# Side-chain replacements in an antibody Fv against a Trichocoleus STAS domain

The binder, an antibody Fv, covered a surface of the Trichocoleus STAS domain-containing protein formed by β-strands, neighbouring loops and one side of a helix. This surface mixed hydrophobic patches with charged side chains.

Target: MSNSASVPVIVRAPKRIDCCTAAFLAQDLETKIQAGEGIVLDLSATQFLDPEGTKVILEGLTKSRQQGTKFALKGVKPQVKVILELSGILQHFKQK

Starting design: VH: QVQLVQSGAEVKKPGASVKVSCKASGYTFTSYDMHWVRQAPGQRLEWMGDINPNSGLTGYNQKFKGRVTITRDTSASTAYMELSSLRSEDTAVYYCARLTYYSFDSWGQGTLVTVSS VL: DIVMTQSPLSLPVTPGEPASISCRSRQSLEDSDIETWFAWYLQKPGQSPQLLIYKDSDRASGVPDRFSGSGSGTDFTLKISRVEAEDVGVYYCFQQTYTPFTFGGGTKLEIK

Computed backbone of the complex, before any changes:
Amino acid sequence: MSNSASVPVIVRAPKRIDCCTAAFLAQDLETKIQAGEGIVLDLSATQFLDPEGTKVILEGLTKSRQQGTKFALKGVKPQVKVILELSGILQHFKQK
Amino acid sequence: QVQLVQSGAEVKKPGASVKVSCKASGYTFTSYDMHWVRQAPGQRLEWMGDINPNSGLTGYNQKFKGRVTITRDTSASTAYMELSSLRSEDTAVYYCARLTYYSFDSWGQGTLVTVSS
Amino acid sequence: DIVMTQSPLSLPVTPGEPASISCRSRQSLEDSDIETWFAWYLQKPGQSPQLLIYKDSDRASGVPDRFSGSGSGTDFTLKISRVEAEDVGVYYCFQQTYTPFTFGGGTKLEIK
């Protein structure tokens, strides 16, 4: 609540964010965002994401914005960056 | 006060498995990833992998592919690392470490695993 | 894997003198030019590693101000302005920008 929201937590994403992992990642993100944590989503191990993976990231960003808390990406590899660009997710990290 | 307390030293034969535990206290166990790092005698520190205690999702250094399994028991605030098919070069001190925004800010005391014929 | 190369490997120092340890990564460690996920650790004899510096230049809690970190991109430096006897041990640099996360080979600081 107050006083504890000064630094974000790091949430490490798996090698693949897909139908087998996406729900677990989403649950963890939701738990932490609802607790008022800023998020650094660590994609340093991530090599692939499917549509469920892109949905998890977009929903996490949306929920963080609704709460006024940080949501940032870390360690995005080139092949994953292309997926995020084509899915429109990266436009949400531009200032408005 | 954050503490990570590991299980005791083990002596194993080649081909066996070892499972090291790391009990956390002083913080909300499910809020931070737990990592495993090893150090062979006279060698550098080597990252093995991690687990998110809340989601159960893991990540592994491909060097150990197929031999390392990281798990946790949230009710016991304990993480585990199991290394199978042990070889003599797996003789090392194995550490658990909590990852925060401040990097690995808390380490366990280390567990010596000796693999000898 | 990102190879981290430290120099020197061994650093004998007289108490009260400054010391400088360098670490070079084979690839840039800057993540979108916002933060550098780079740290320095000290492992004192018989002990677990302890964090000294995170984000290349920020001192961890309880670390004396005689320790300072700097660098950018591929080249990083840890400086100790006045070495004390308690500073002996092996210093490791560490990157967490890309997996597998990697440590440098270590620099052993000794009192001569």

All structures and binding outcomes came from computational prediction, not from measurement. Residues were numbered sequentially along each chain, without an antibody numbering scheme. Each round was compared with the parent, the best design up to that point.

## Round 1: heavy-chain Y101R and Y102P

Y101R with Y102P underperformed the parent by a wide margin in silico, and the complex could not be placed reliably. In CDR-H3, Y101 had rested on target V7, P8 and V40, and Y102 on V7. Charged arginine and backbone-restricting proline probably suited this hydrophobic patch poorly.

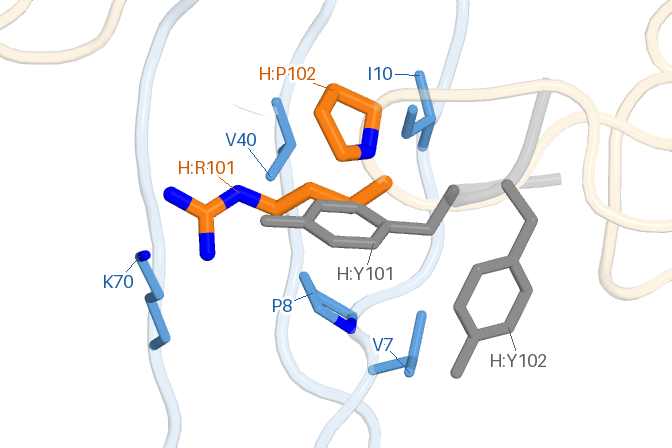
Heavy-chain Y101R and Y102P near target V7, P8 and V40, with old side chains gray, new ones orange and target residues blue. The close-ups each come from a single predicted structure, whose polar contacts are dashed; the text goes by what most predictions agree on, which may be fewer bonds.

## Round 2: light-chain D31K and T99P

In silico, D31K with T99P greatly underperformed, leaving the binding mode uncertain. D31 had hydrogen-bonded to the backbone of target G75, and T99 to that of S44. Lysine reversed a charge near several target lysines, while proline has neither a hydroxyl nor a backbone NH. Either could have been responsible.

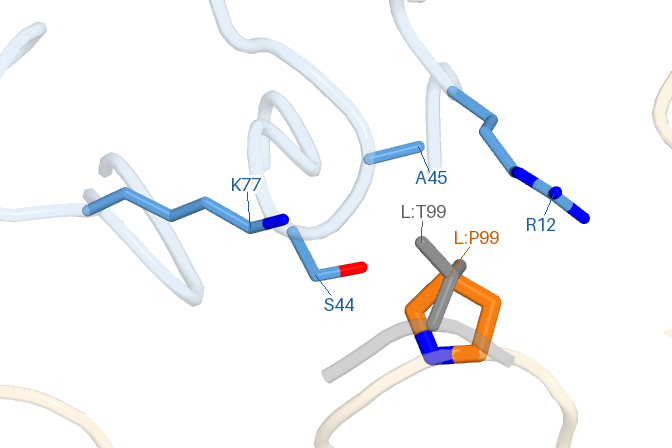
Light-chain T99P near target S44 and A45.

## Round 3: heavy-chain S55Y and L57I

The CDR-H2 replacements S55Y and L57I strongly underperformed in silico and yielded no dependable pose. S55 had touched target F24, while L57 had nestled among P14, T21, F24 and L25. Tyrosine's bulk or isoleucine's different branching may have spoiled that fit.

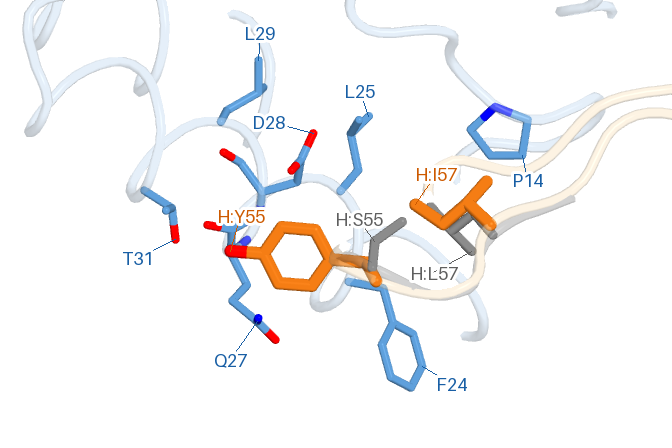
Heavy-chain S55Y and L57I, overlaid on the parent's pose, near target P14, F24 and L25.

## Round 4: heavy-chain N54D and L57G

Combining N54D with L57G produced severe underperformance in silico, with no credible complex. N54 had hydrogen-bonded to target D28, which an aspartate would be expected to repel. Glycine also removed the side chain that had filled the adjacent hydrophobic patch.

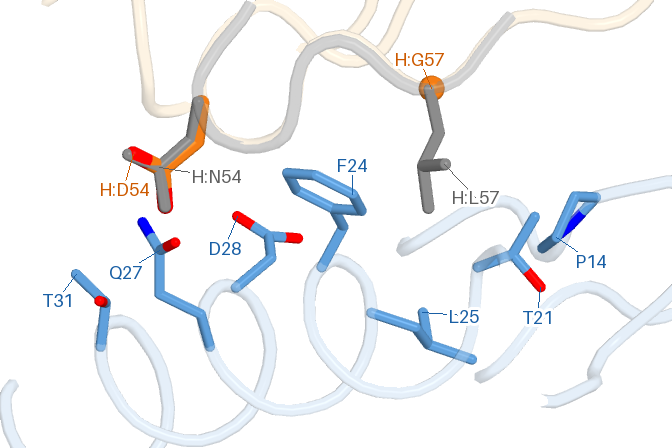
Heavy-chain N54D and L57G, overlaid on the parent's pose, near target F24, L25 and D28.

## Round 5: heavy-chain T100V and light-chain Y98Q

The variant carrying T100V and Y98Q underperformed heavily in silico. Heavy-chain position 100 made only glancing contact before and after. Light-chain Y98 had lain against target G75 and K77, whereas glutamine merely grazed S44. Light-chain T99 also lost its hydrogen bonds to target S44, suggesting that CDR-L3 had loosened.

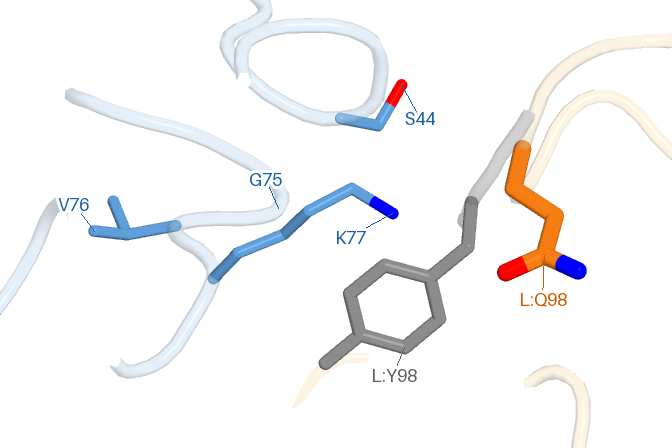
Light-chain Y98Q near target S44, G75 and K77.

## Round 6: heavy-chain D50S and Y102D

With D50S and Y102D, the design far underperformed its parent in silico, and its placement was unresolved. Serine could not preserve the salt bridge from D50 to target R12, and aspartate put a charge where Y102 had covered the nonpolar target V7.

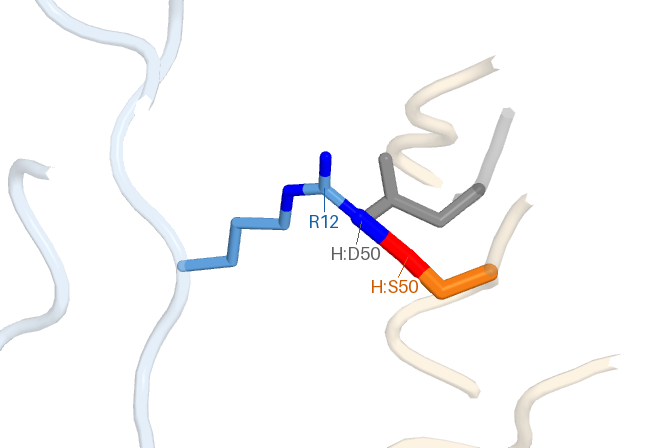
Heavy-chain D50S near target R12.

## Round 7: heavy-chain Y102F and light-chain D33F

Y102F with D33F outperformed the parent in silico. Heavy-chain F102 kept the contact with target V7. Light-chain D33 had lacked a stable partner, but phenylalanine reached target L73, V76, L90 and Q95, and neighbouring light-chain S32 gained a hydrogen bond to target K81. Burial of this largely hydrophobic patch plausibly explained the gain, although neither replacement was tested alone. Both were carried forward.

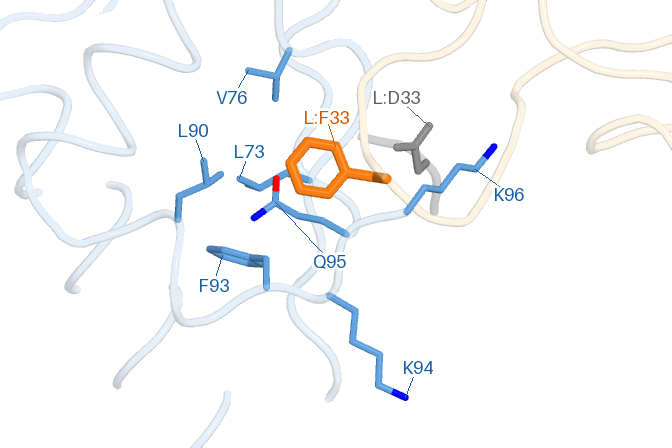
Light-chain D33F near target L73, V76 and L90, with the old binder overlaid on the new pose.

## Round 8: heavy-chain T30I and Y101F

T30I and Y101F together underperformed sharply in silico, giving no trustworthy pose. T30 had only brushed target K32. Phenylalanine retained the ring that had met target V7, P8 and V40, so the earlier contacts did not explain a loss this large.

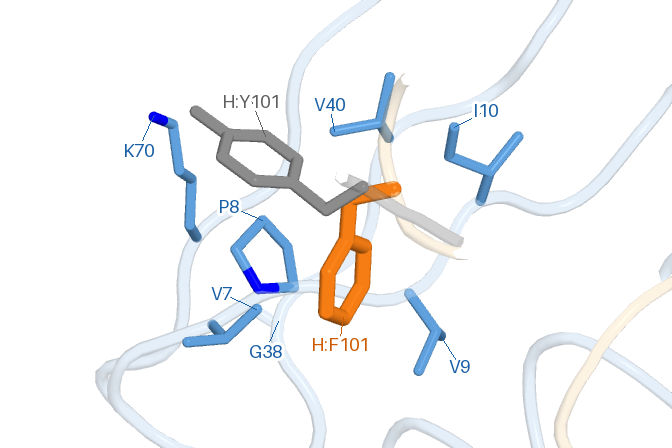
Heavy-chain Y101F, overlaid on the parent's pose, near target V7, P8 and V40.

## Round 9: light-chain S32E and Y98D

In silico, S32E with Y98D outperformed the parent. E32 formed a salt bridge with target K81 in place of serine's hydrogen bond, and D98 exchanged tyrosine's packing on target G75 and K77 for a salt bridge with K77. Charge pairing was the likely benefit, and might explain why neutral glutamine had engaged so little at position 98. Both replacements entered the new parent.

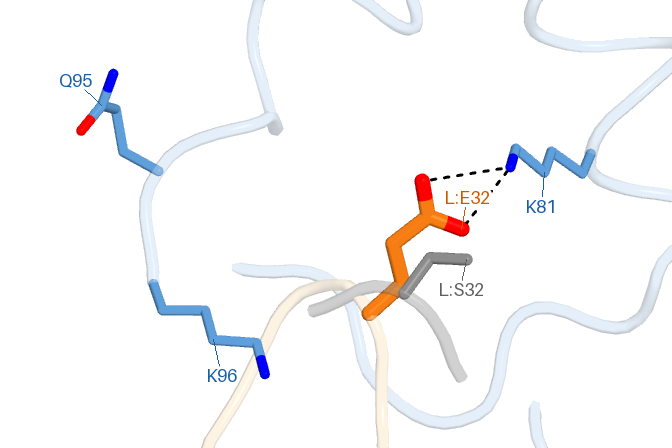
Light-chain S32E near target K81 and K96.

## Round 10: heavy-chain S31T and N54F

S31T paired with N54F substantially underperformed in silico. T31 gained a backbone hydrogen bond to target K32, which serine had scarcely reached. F54 lay across target Q27, D28 and T31 but gave up the hydrogen bond to D28, and heavy-chain L57 lost target L25. A ring seemed a poor partner for this polar stretch of helix.

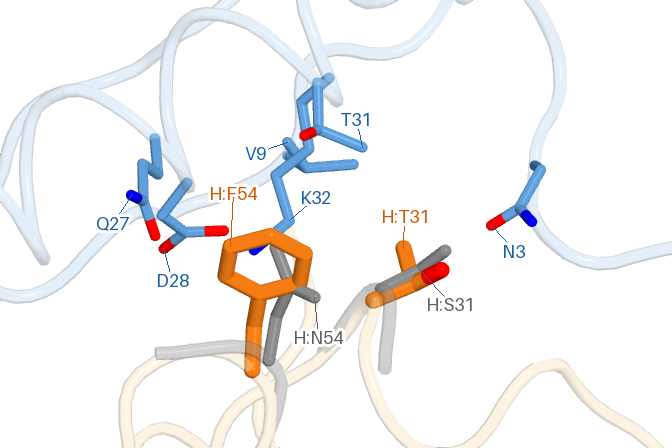
Heavy-chain S31T and N54F near target D28, T31 and K32.

## Round 11: heavy-chain L57F and light-chain T36L

The design bearing L57F and T36L underperformed in silico. Light-chain position 36 had no persistent contact either way. Heavy-chain F57 kept leucine's partners and added target R12 and A13, but the ring appeared to shift the interface. Heavy-chain D50 approached the like-charged target D42, heavy-chain S55 left target F24, and light-chain D31 lost its hydrogen bond to target G75.

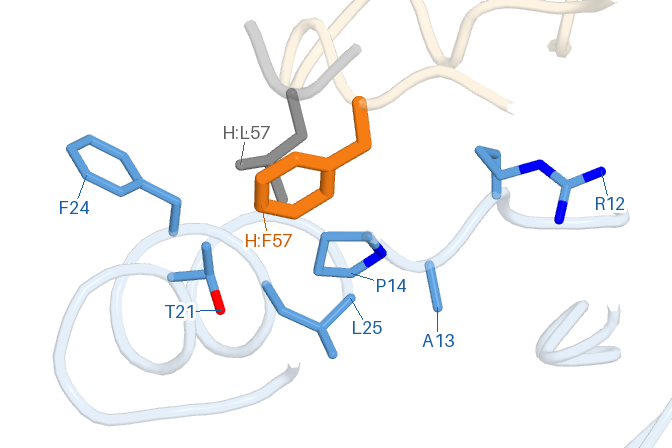
Heavy-chain L57F near target R12, P14, F24 and L25.

## Round 12: heavy-chain N54F and S55T

N54F with S55T underperformed the parent in silico. F54 again traded the hydrogen bond to target D28 for packing, while T55 touched D28 as well as F24. Heavy-chain L57 lost both target F24 and L25, as though its larger neighbours had lifted it off the helix.

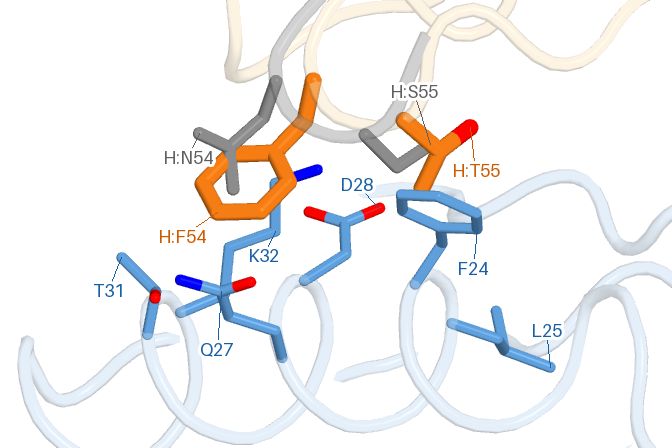
Heavy-chain N54F and S55T near target F24, L25 and D28.

## Round 13: heavy-chain N54F and L57F

Introducing both N54F and L57F led to underperformance in silico. F54 covered target Q27, D28 and T31 without the hydrogen bond, and F57 added target A13. As in round 11, heavy-chain D50 neared target D42 and light-chain D31 released target G75, which pointed to F57 as the source of those shifts.

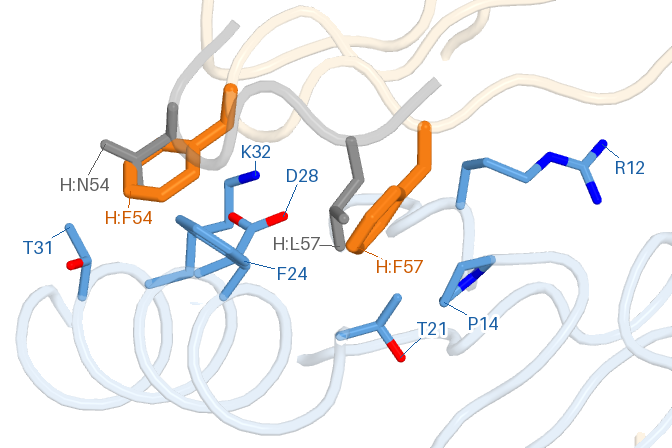
Heavy-chain N54F and L57F near target P14, F24 and D28.

## Round 14: heavy-chain D50E and light-chain D31L

D50E with D31L underperformed drastically in silico, and no convincing pose emerged. Glutamate kept the charge of heavy-chain D50 but may have been too long for the salt bridge to target R12. Leucine could not reproduce the side-chain hydrogen bond from light-chain D31 to target G75.

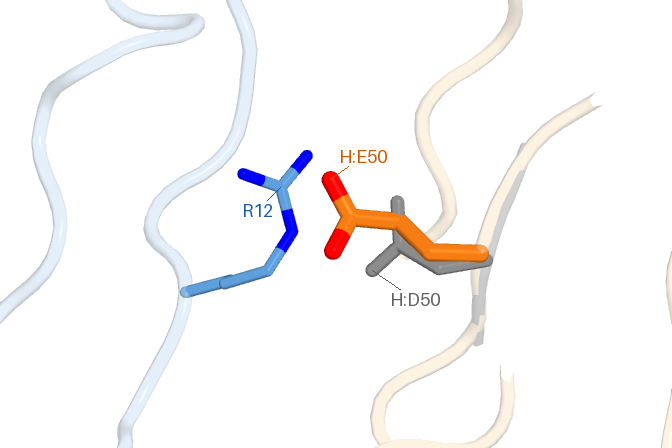
Heavy-chain D50E, overlaid on the parent's pose, near target R12.

## Round 15: heavy-chain N54F and light-chain E30L

In silico, N54F with E30L underperformed by a large margin. Light-chain position 30 stayed without a steady partner. Heavy-chain F54 touched target Q27 and D28 without hydrogen bonding, heavy-chain L57 again lost target L25, and light-chain D31 lost its backbone hydrogen bond to target K96. All variants with F54 underperformed, implicating that replacement.

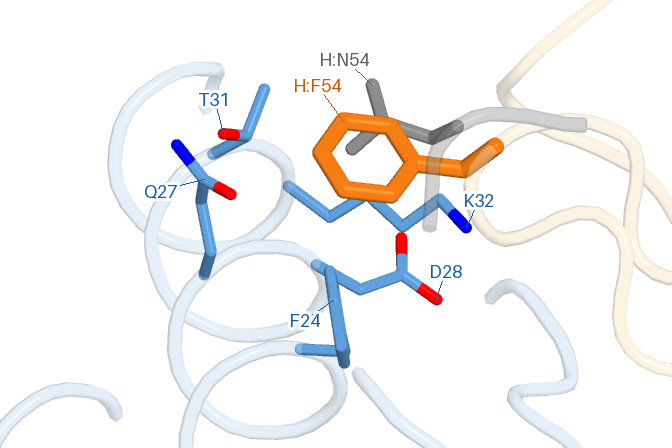
Heavy-chain N54F near target Q27 and D28.

## Final design and target preferences

The best design came from round 9 and carried heavy-chain Y102F and light-chain S32E, D33F and Y98D. It far outperformed the starting design in silico, with a confidently predicted interface.

Final design: VH: QVQLVQSGAEVKKPGASVKVSCKASGYTFTSYDMHWVRQAPGQRLEWMGDINPNSGLTGYNQKFKGRVTITRDTSASTAYMELSSLRSEDTAVYYCARLTYFSFDSWGQGTLVTVSS VL: DIVMTQSPLSLPVTPGEPASISCRSRQSLEDEFIETWFAWYLQKPGQSPQLLIYKDSDRASGVPDRFSGSGSGTDFTLKISRVEAEDVGVYYCFQQTDTPFTFGGGTKLEIK

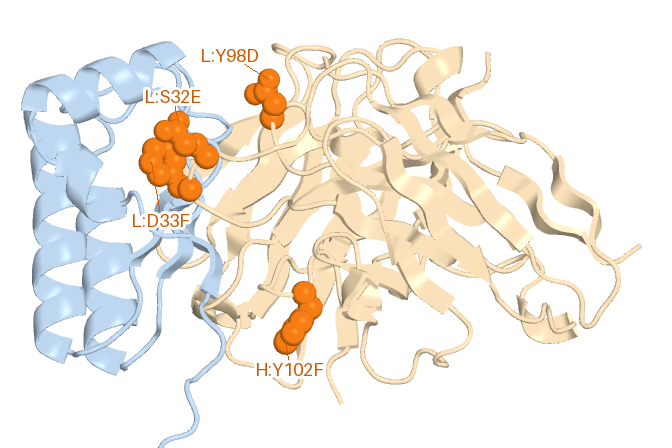
The final complex, with the target pale blue, the binder pale orange and side chains differing from the start as orange spheres.

On the light chain, the predictions favored acidic residues at 32 and 98 facing target K81 and K77, and an aromatic ring at 33 against target V76, L90 and F93. They also favored keeping light-chain D31 and T99 hydrogen-bonded to the target backbone.

On the heavy chain, they favored aspartates at 33 and 50 for target R12, neutral hydrogen-bonding asparagines at 52 and 54 for target D28, a small residue at 55 and leucine at 57 beside target F24, and Y101 and F102 over the patch around target V7.

Although replacements were only tested in pairs, the predictions argued against added bulk in CDR-H2, charges on hydrophobic patches, prolines at contact positions, and trading hydrogen bonds for extra packing.